Editing a minibinder against a DUF3892 domain

An arginine on one of the target's strands was the landmark of this site, with both glutamates and tyrosines of the binder gathered around it. The target was a DUF3892 domain-containing protein from Bacillales, and the starting design was a helical minibinder of 83 residues. All structures and outcomes here were computed, so they are plausible predictions that no measurement has verified.

Target sequence: MAEQVVAVRKNGDGDIIELKLSSGQVVDYKQAQQMADNGEIEHVNTFQGRDGDKHLRSDADGDPTNNLDNLPTF

Starting design: SPGRPKRHLSEEEKEAKVREHPDVLALVARHEGLPNPYAALNYIINEFSSLREAEAYVDHLVEQDPSLEPHERELKEIVHEVI

That arginine was target R57, met by binder E32, Y43, E47 and Y57. The end of the binder's third helix lay against target S58 and the stretch from N67 to N70. Its fourth helix ran past target D15, H55, F47 and R50. Each step edited the best design so far, called the baseline, and was compared with it.

Step 1. Incorporating E to D at position 47 was predicted to reduce affinity sharply. In the third helix, binder E47 had packed against target R57, S58 and L68 and hydrogen bonded to the S58 side chain and the backbones of S58 and L68, while its own backbone bonded to that of target D69. With aspartate, the binder could not be placed reliably. The charge was unchanged, which suggested that reach mattered.

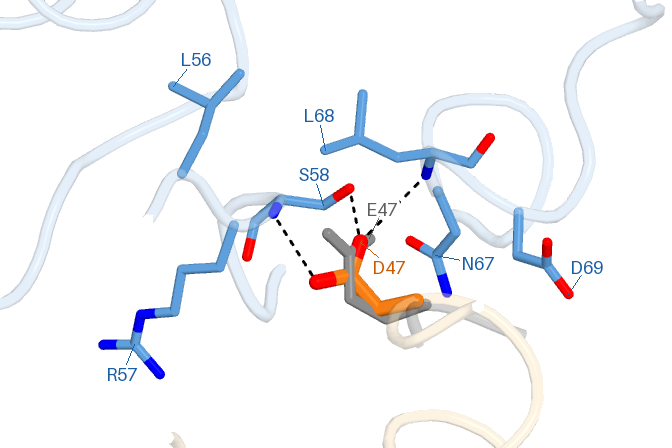
E to D at position 47, with the old side chain gray, the new one orange, and target L56, R57, S58, N67, L68 and D69 blue. The close-ups each come from a single predicted structure, whose polar contacts are dashed; some don't hold up in repeat predictions, and the text doesn't count them.

Step 2. When P to N at position 2 was applied to the binder, predicted binding stayed about flat. The proline, in the opening loop, had no lasting contact with the target, and asparagine only grazed target G12. The edit was not kept.

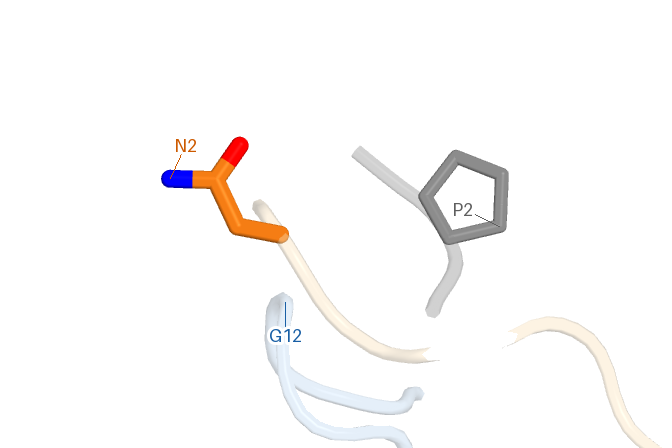
P to N at position 2 near target G12, with the old binder overlaid on the new pose.

Step 3. Modelled binding with E to N at position 47 worsened greatly. No dependable arrangement of the complex emerged. Asparagine is neutral and shorter than glutamate, so it was probably a poor substitute in the hydrogen bonds to target S58 and L68.

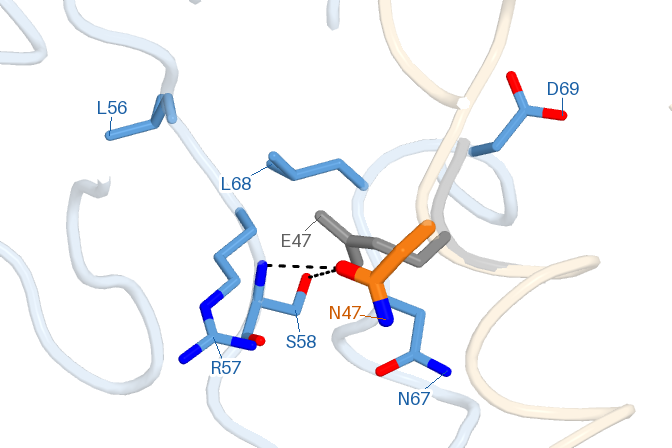
E to N at position 47 beside target R57, S58, L68 and D69.

Step 4. Predicted affinity for the variant with V to A at position 18 went up. Neither side chain at this position in the first helix touched the target consistently, so the contacts did not explain the gain. The A18 design became the baseline.

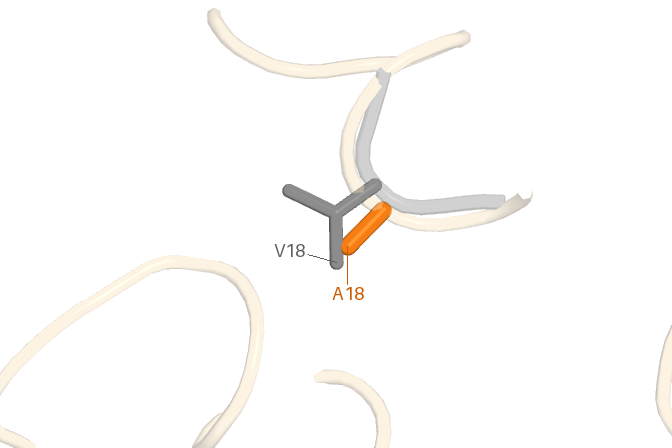
V to A at position 18, with no target residue near enough to draw.

Step 5. Put simply, E to D at position 47 was predicted to make the binder stick far less tightly. Aspartate retained the hydrogen bonds to target S58 and L68, but lost the packing against R57 and L68 and the backbone bond to D69. Neighbouring binder N46 also lost its contact with target P64 and its side-chain hydrogen bond to N70. New packing by binder F48 and A56 apparently did not compensate.

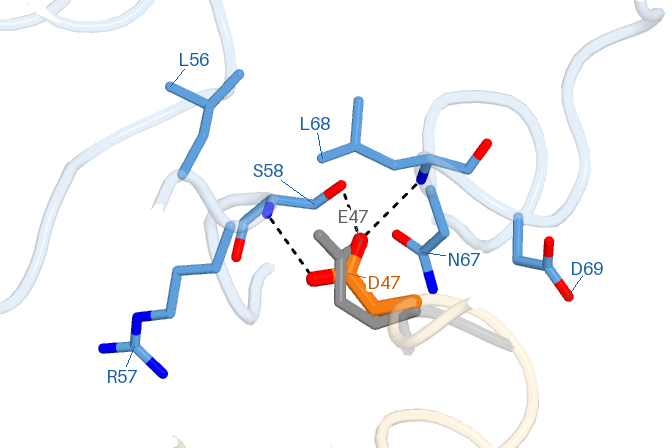
E to D at position 47 among target R57, S58, L68 and D69.

Step 6. As for R to W at position 52, the variant was expected to bind more loosely. Binder R52, early in the fourth helix, had formed a salt bridge with target D15, whereas tryptophan rested against target H55. Binder E53 was no longer close to the like charge of D15, but that relief and the new packing seemed worth less than the salt bridge.

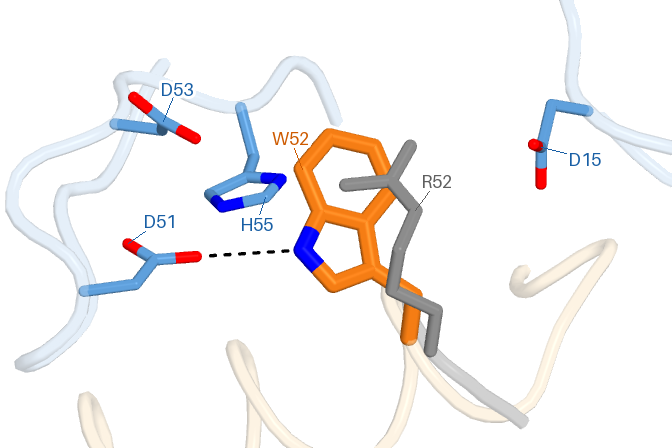
R to W at position 52 with target D15, D51, D53 and H55.

Step 7. Incorporating D to N at position 59 did not appreciably alter predicted affinity. Binder D59, in the fourth helix, had packed against the target's loop residue R50 and formed a salt bridge with it. Asparagine kept the packing and made a hydrogen bond instead, suggesting that a neutral polar partner was enough. The baseline retained D59.

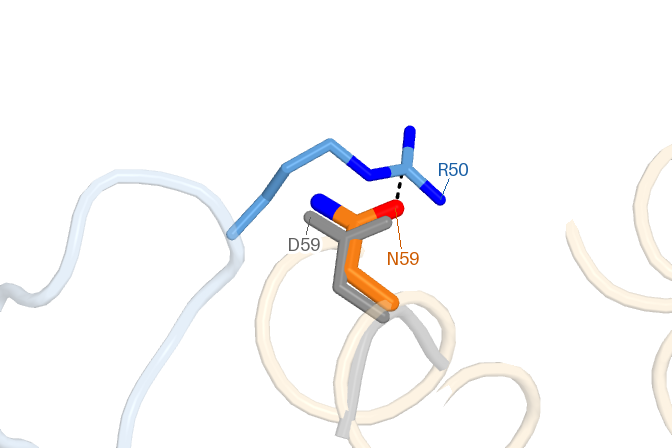
D to N at position 59 next to target R50.

Step 8. When D to L at position 59 was applied, computed binding went down. Leucine still lay against target R50 but could offer neither a salt bridge nor a hydrogen bond. Among other shifts, binder F48 lost contact with target F47. Set beside the asparagine result, this pointed to a preference for a polar group facing the arginine.

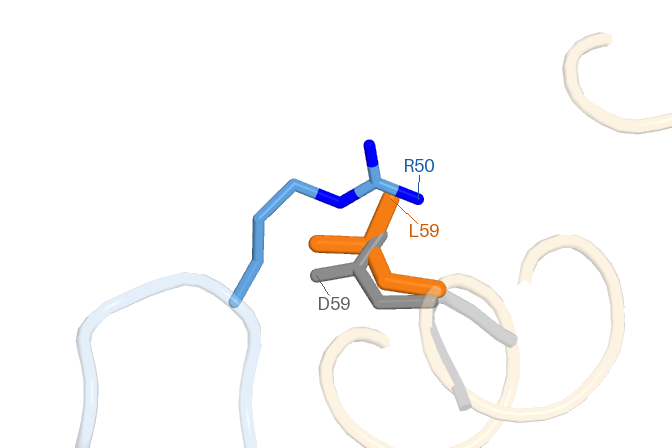
D to L at position 59 next to target R50.

Step 9. Predicted binding with Y to E at position 43 worsened severely. From the third helix, binder Y43 had hydrogen bonded to target R57 and the S58 backbone while packing against A60. The variant had no trustworthy placement on the target. Glutamate probably could not replace a ring that both covered surface and held a hydroxyl at the needed distance.

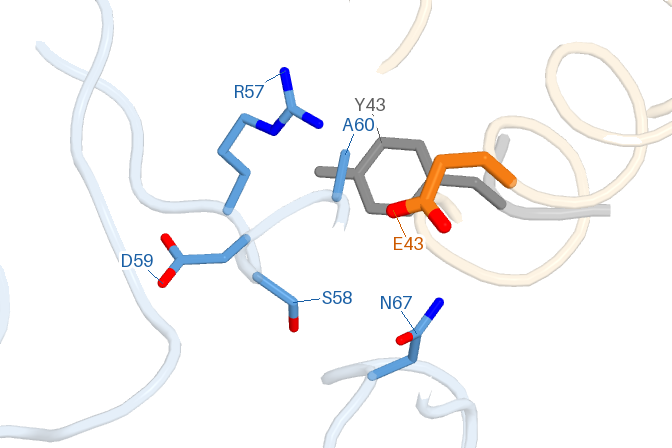
Y to E at position 43 with target R57, S58, D59, A60 and N67.

Step 10. Predicted affinity for the variant with Y to D at position 57 fell steeply. In this baseline, binder Y57 in the fourth helix leaned on target R57. Although aspartate might have paired with an arginine, the complex could not be modelled with confidence. A short, charged side chain likely left too little surface for packing.

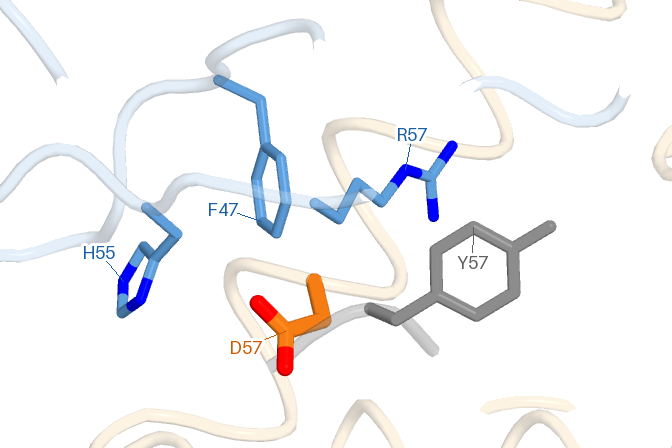
Y to D at position 57 with target F47, H55 and R57.

Step 11. In short, H to Y at position 60 was predicted to make the binder stick more tightly. Both rings packed against target F47 from the fourth helix, and no new partner appeared. The larger tyrosine may have covered the phenylalanine better. Y60 joined A18 in the baseline.

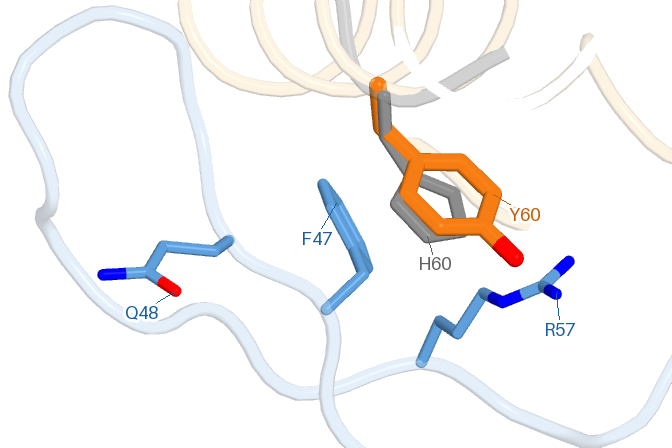
H to Y at position 60 with target F47, Q48 and R57.

Step 12. As for E to D at position 47 on this baseline, the variant was computed to bind far more loosely. Aspartate kept the packing against target R57 and S58 and the hydrogen bonds to S58 and L68. It lost the packing against L68 and the backbone bond to D69, which suggested that close seating against that target helix mattered.

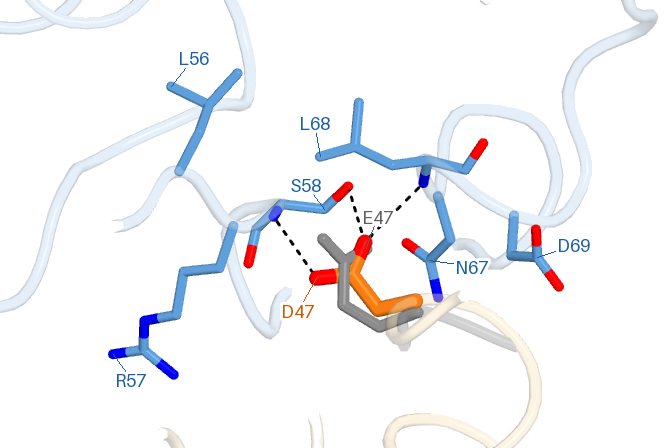
E to D at position 47 beside target R57, S58, L68 and D69.

Step 13. Incorporating Y to L at position 57 reduced predicted affinity. The tyrosine now packed against target F47, and leucine touched both F47 and R57. Elsewhere, binder S50 and A56 gained packing, while binder K6 and F48 lost theirs against target D69 and F47, respectively. These mixed changes gave no clear explanation, though a bulky nonpolar residue seemed less damaging here than aspartate had been.

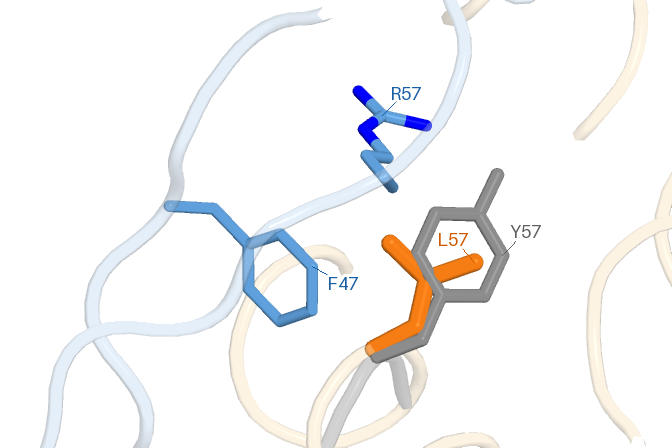
Y to L at position 57 with target F47 and R57.

Step 14. When E to R at position 53 was applied, predicted binding dropped a long way. Binder E53, in the fourth helix, had packed against and hydrogen bonded to target H55, despite the like charge of target D15 nearby. Arginine turned instead to the target's L56 backbone and formed a salt bridge with D69. Target D69 in turn lost its packing with binder K6 and its backbone bond with binder E47. The new pairing appeared to disturb more than it added.

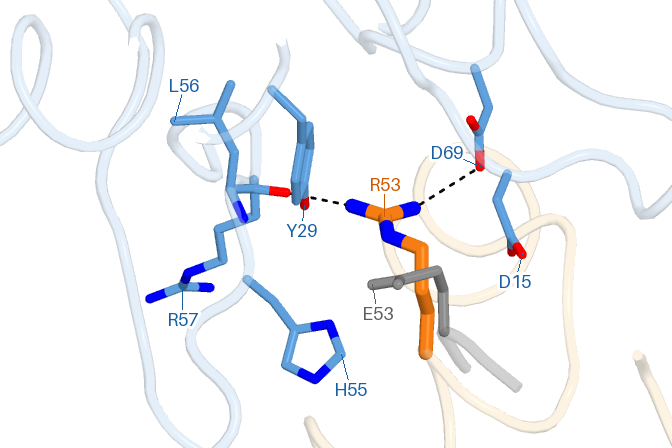
E to R at position 53 with target D15, Y29, H55, L56, R57 and D69.

Step 15. Computed binding with E to L at position 53 worsened greatly, and the binder's position on the target became uncertain. Leucine removed the negative charge near target D15, but its side chain could not hydrogen bond to target H55. Both replacements therefore suggested that the glutamate's hold on H55 outweighed any repulsion.

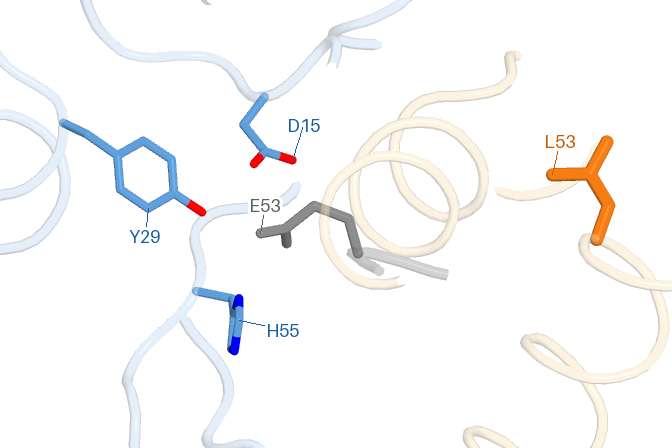
E to L at position 53 near target D15, Y29 and H55, with the variant overlaid on the earlier design's pose.

Step 16. Predicted affinity for the variant with A to L at position 56 went down sharply. The alanine, in the fourth helix, had sat against target H55, and leucine also reached target R50 and D51. Binder R52 gained a salt bridge with D51, but binder S50 lost its hydrogen bond to target D15, and binder F48 and E53 stopped packing against target F47 and H55. The extra bulk probably nudged the helix out of place.

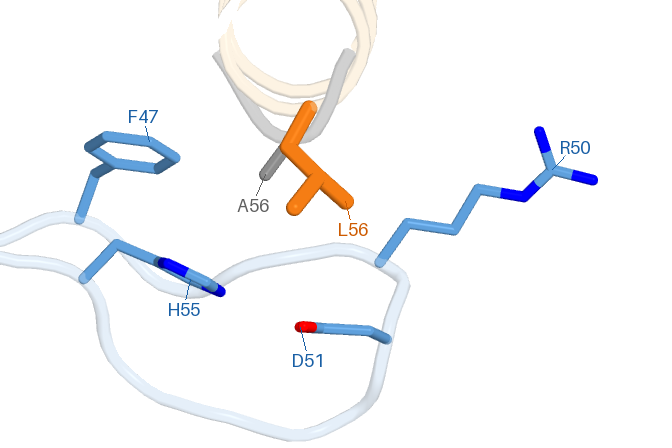
A to L at position 56 with target F47, R50, D51 and H55.

Step 17. Put simply, S to R at position 1 was expected to make the binder stick less tightly. The terminal serine had only brushed target G12 and D13, and arginine found no stable partner, even with that aspartate available. So small a change in contacts did little to explain the decline.

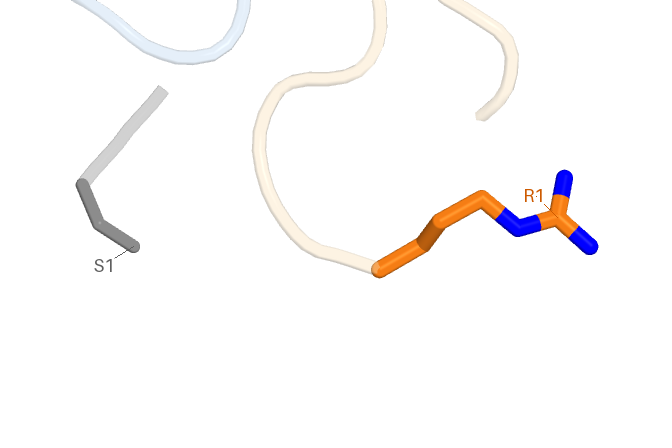
S to R at position 1, with the old binder overlaid on the new pose and no target residue near enough to draw.

Step 18. As for E to D at position 63, the variant was predicted to bind more tightly. Binder E63, in the fourth helix, had formed a salt bridge with target R50 in the starting design but hardly met it in this baseline. Aspartate packed against R50 and restored the bridge, although binder Y57 lost contact with target F47. The shorter side chain presumably placed its charge better, and D63 entered the baseline.

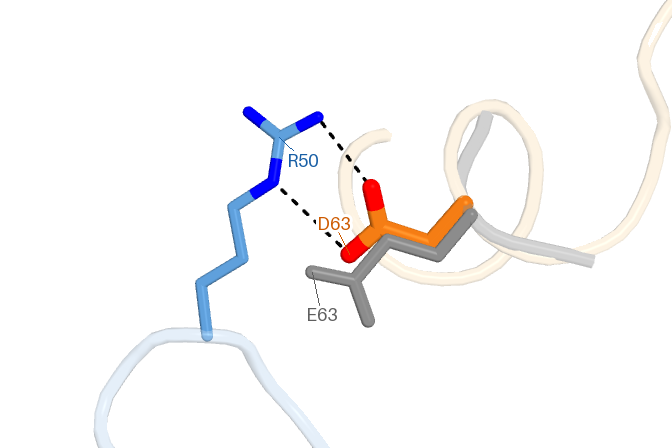
E to D at position 63 next to target R50.

Step 19. Incorporating E to D at position 47 cut predicted affinity heavily. The hydrogen bonds to target S58 and L68 survived, but the packing against L68 and the backbone bond to D69 were lost, as in steps 5 and 12. Added packing by binder Y43 and F48 did not appear to make up for the shorter reach, and E47 stayed.

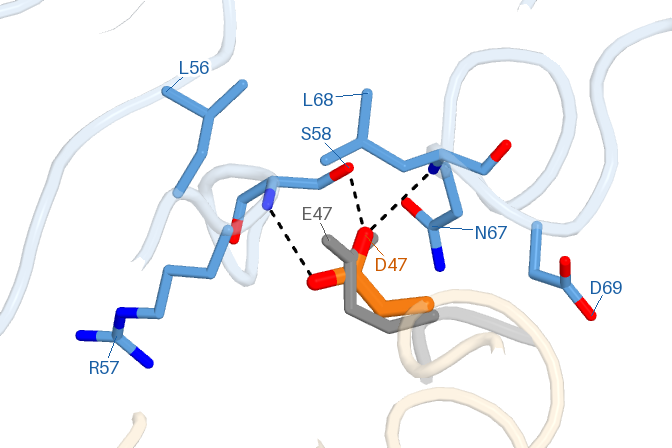
E to D at position 47 among target R57, S58, L68 and D69.

The best design came from step 18 and carried V to A at position 18, H to Y at position 60 and E to D at position 63. Its predicted binding was far better than that of the starting design, and its interface was modelled with confidence.

Final design: SPGRPKRHLSEEEKEAKAREHPDVLALVARHEGLPNPYAALNYIINEFSSLREAEAYVDYLVDQDPSLEPHERELKEIVHEVI

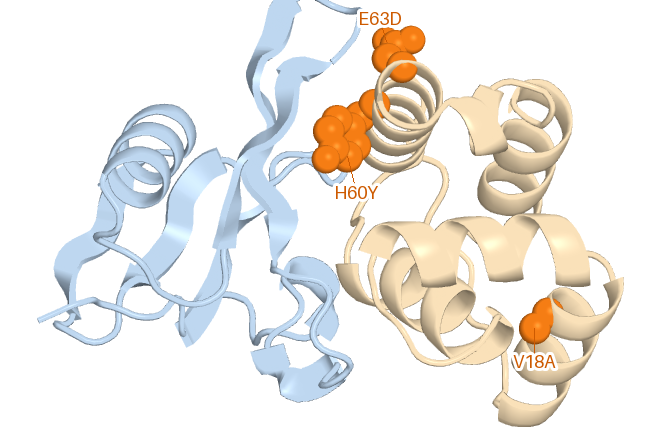
The whole final complex, with the target pale blue, the binder pale orange and the side chains that differ from the start as orange spheres.

Against this target, the predictions favored an anchor built on binder E47 and Y43. Position 47 needed glutamate's length to engage target S58, L68 and D69 together, and aspartate fared far worse on every baseline. Position 43 favored tyrosine over glutamate beside target R57, S58 and A60. Binder K6, E32, N46 and S49 also contributed contacts, but their preferences went untested.

Along the binder's fourth helix, the predictions favored arginine at 52 for target D15, and glutamate at 53 with a small alanine at 56 for target H55. Tyrosine was preferred at 60, against target F47, and also at 57, although that residue had no steady target contact in the final design. Target R50 was best served by short polar partners, with aspartate or asparagine at 59 and aspartate at 63. Away from the interface, alanine at 18 was favored and arginine at 1 disfavored, for unclear reasons. The edits to avoid, by these predictions, were those that shortened the anchoring glutamate, reversed the charge at 53, crowded position 56, put acids in place of the tyrosines at 43 and 57, or traded a polar pairing for nonpolar bulk.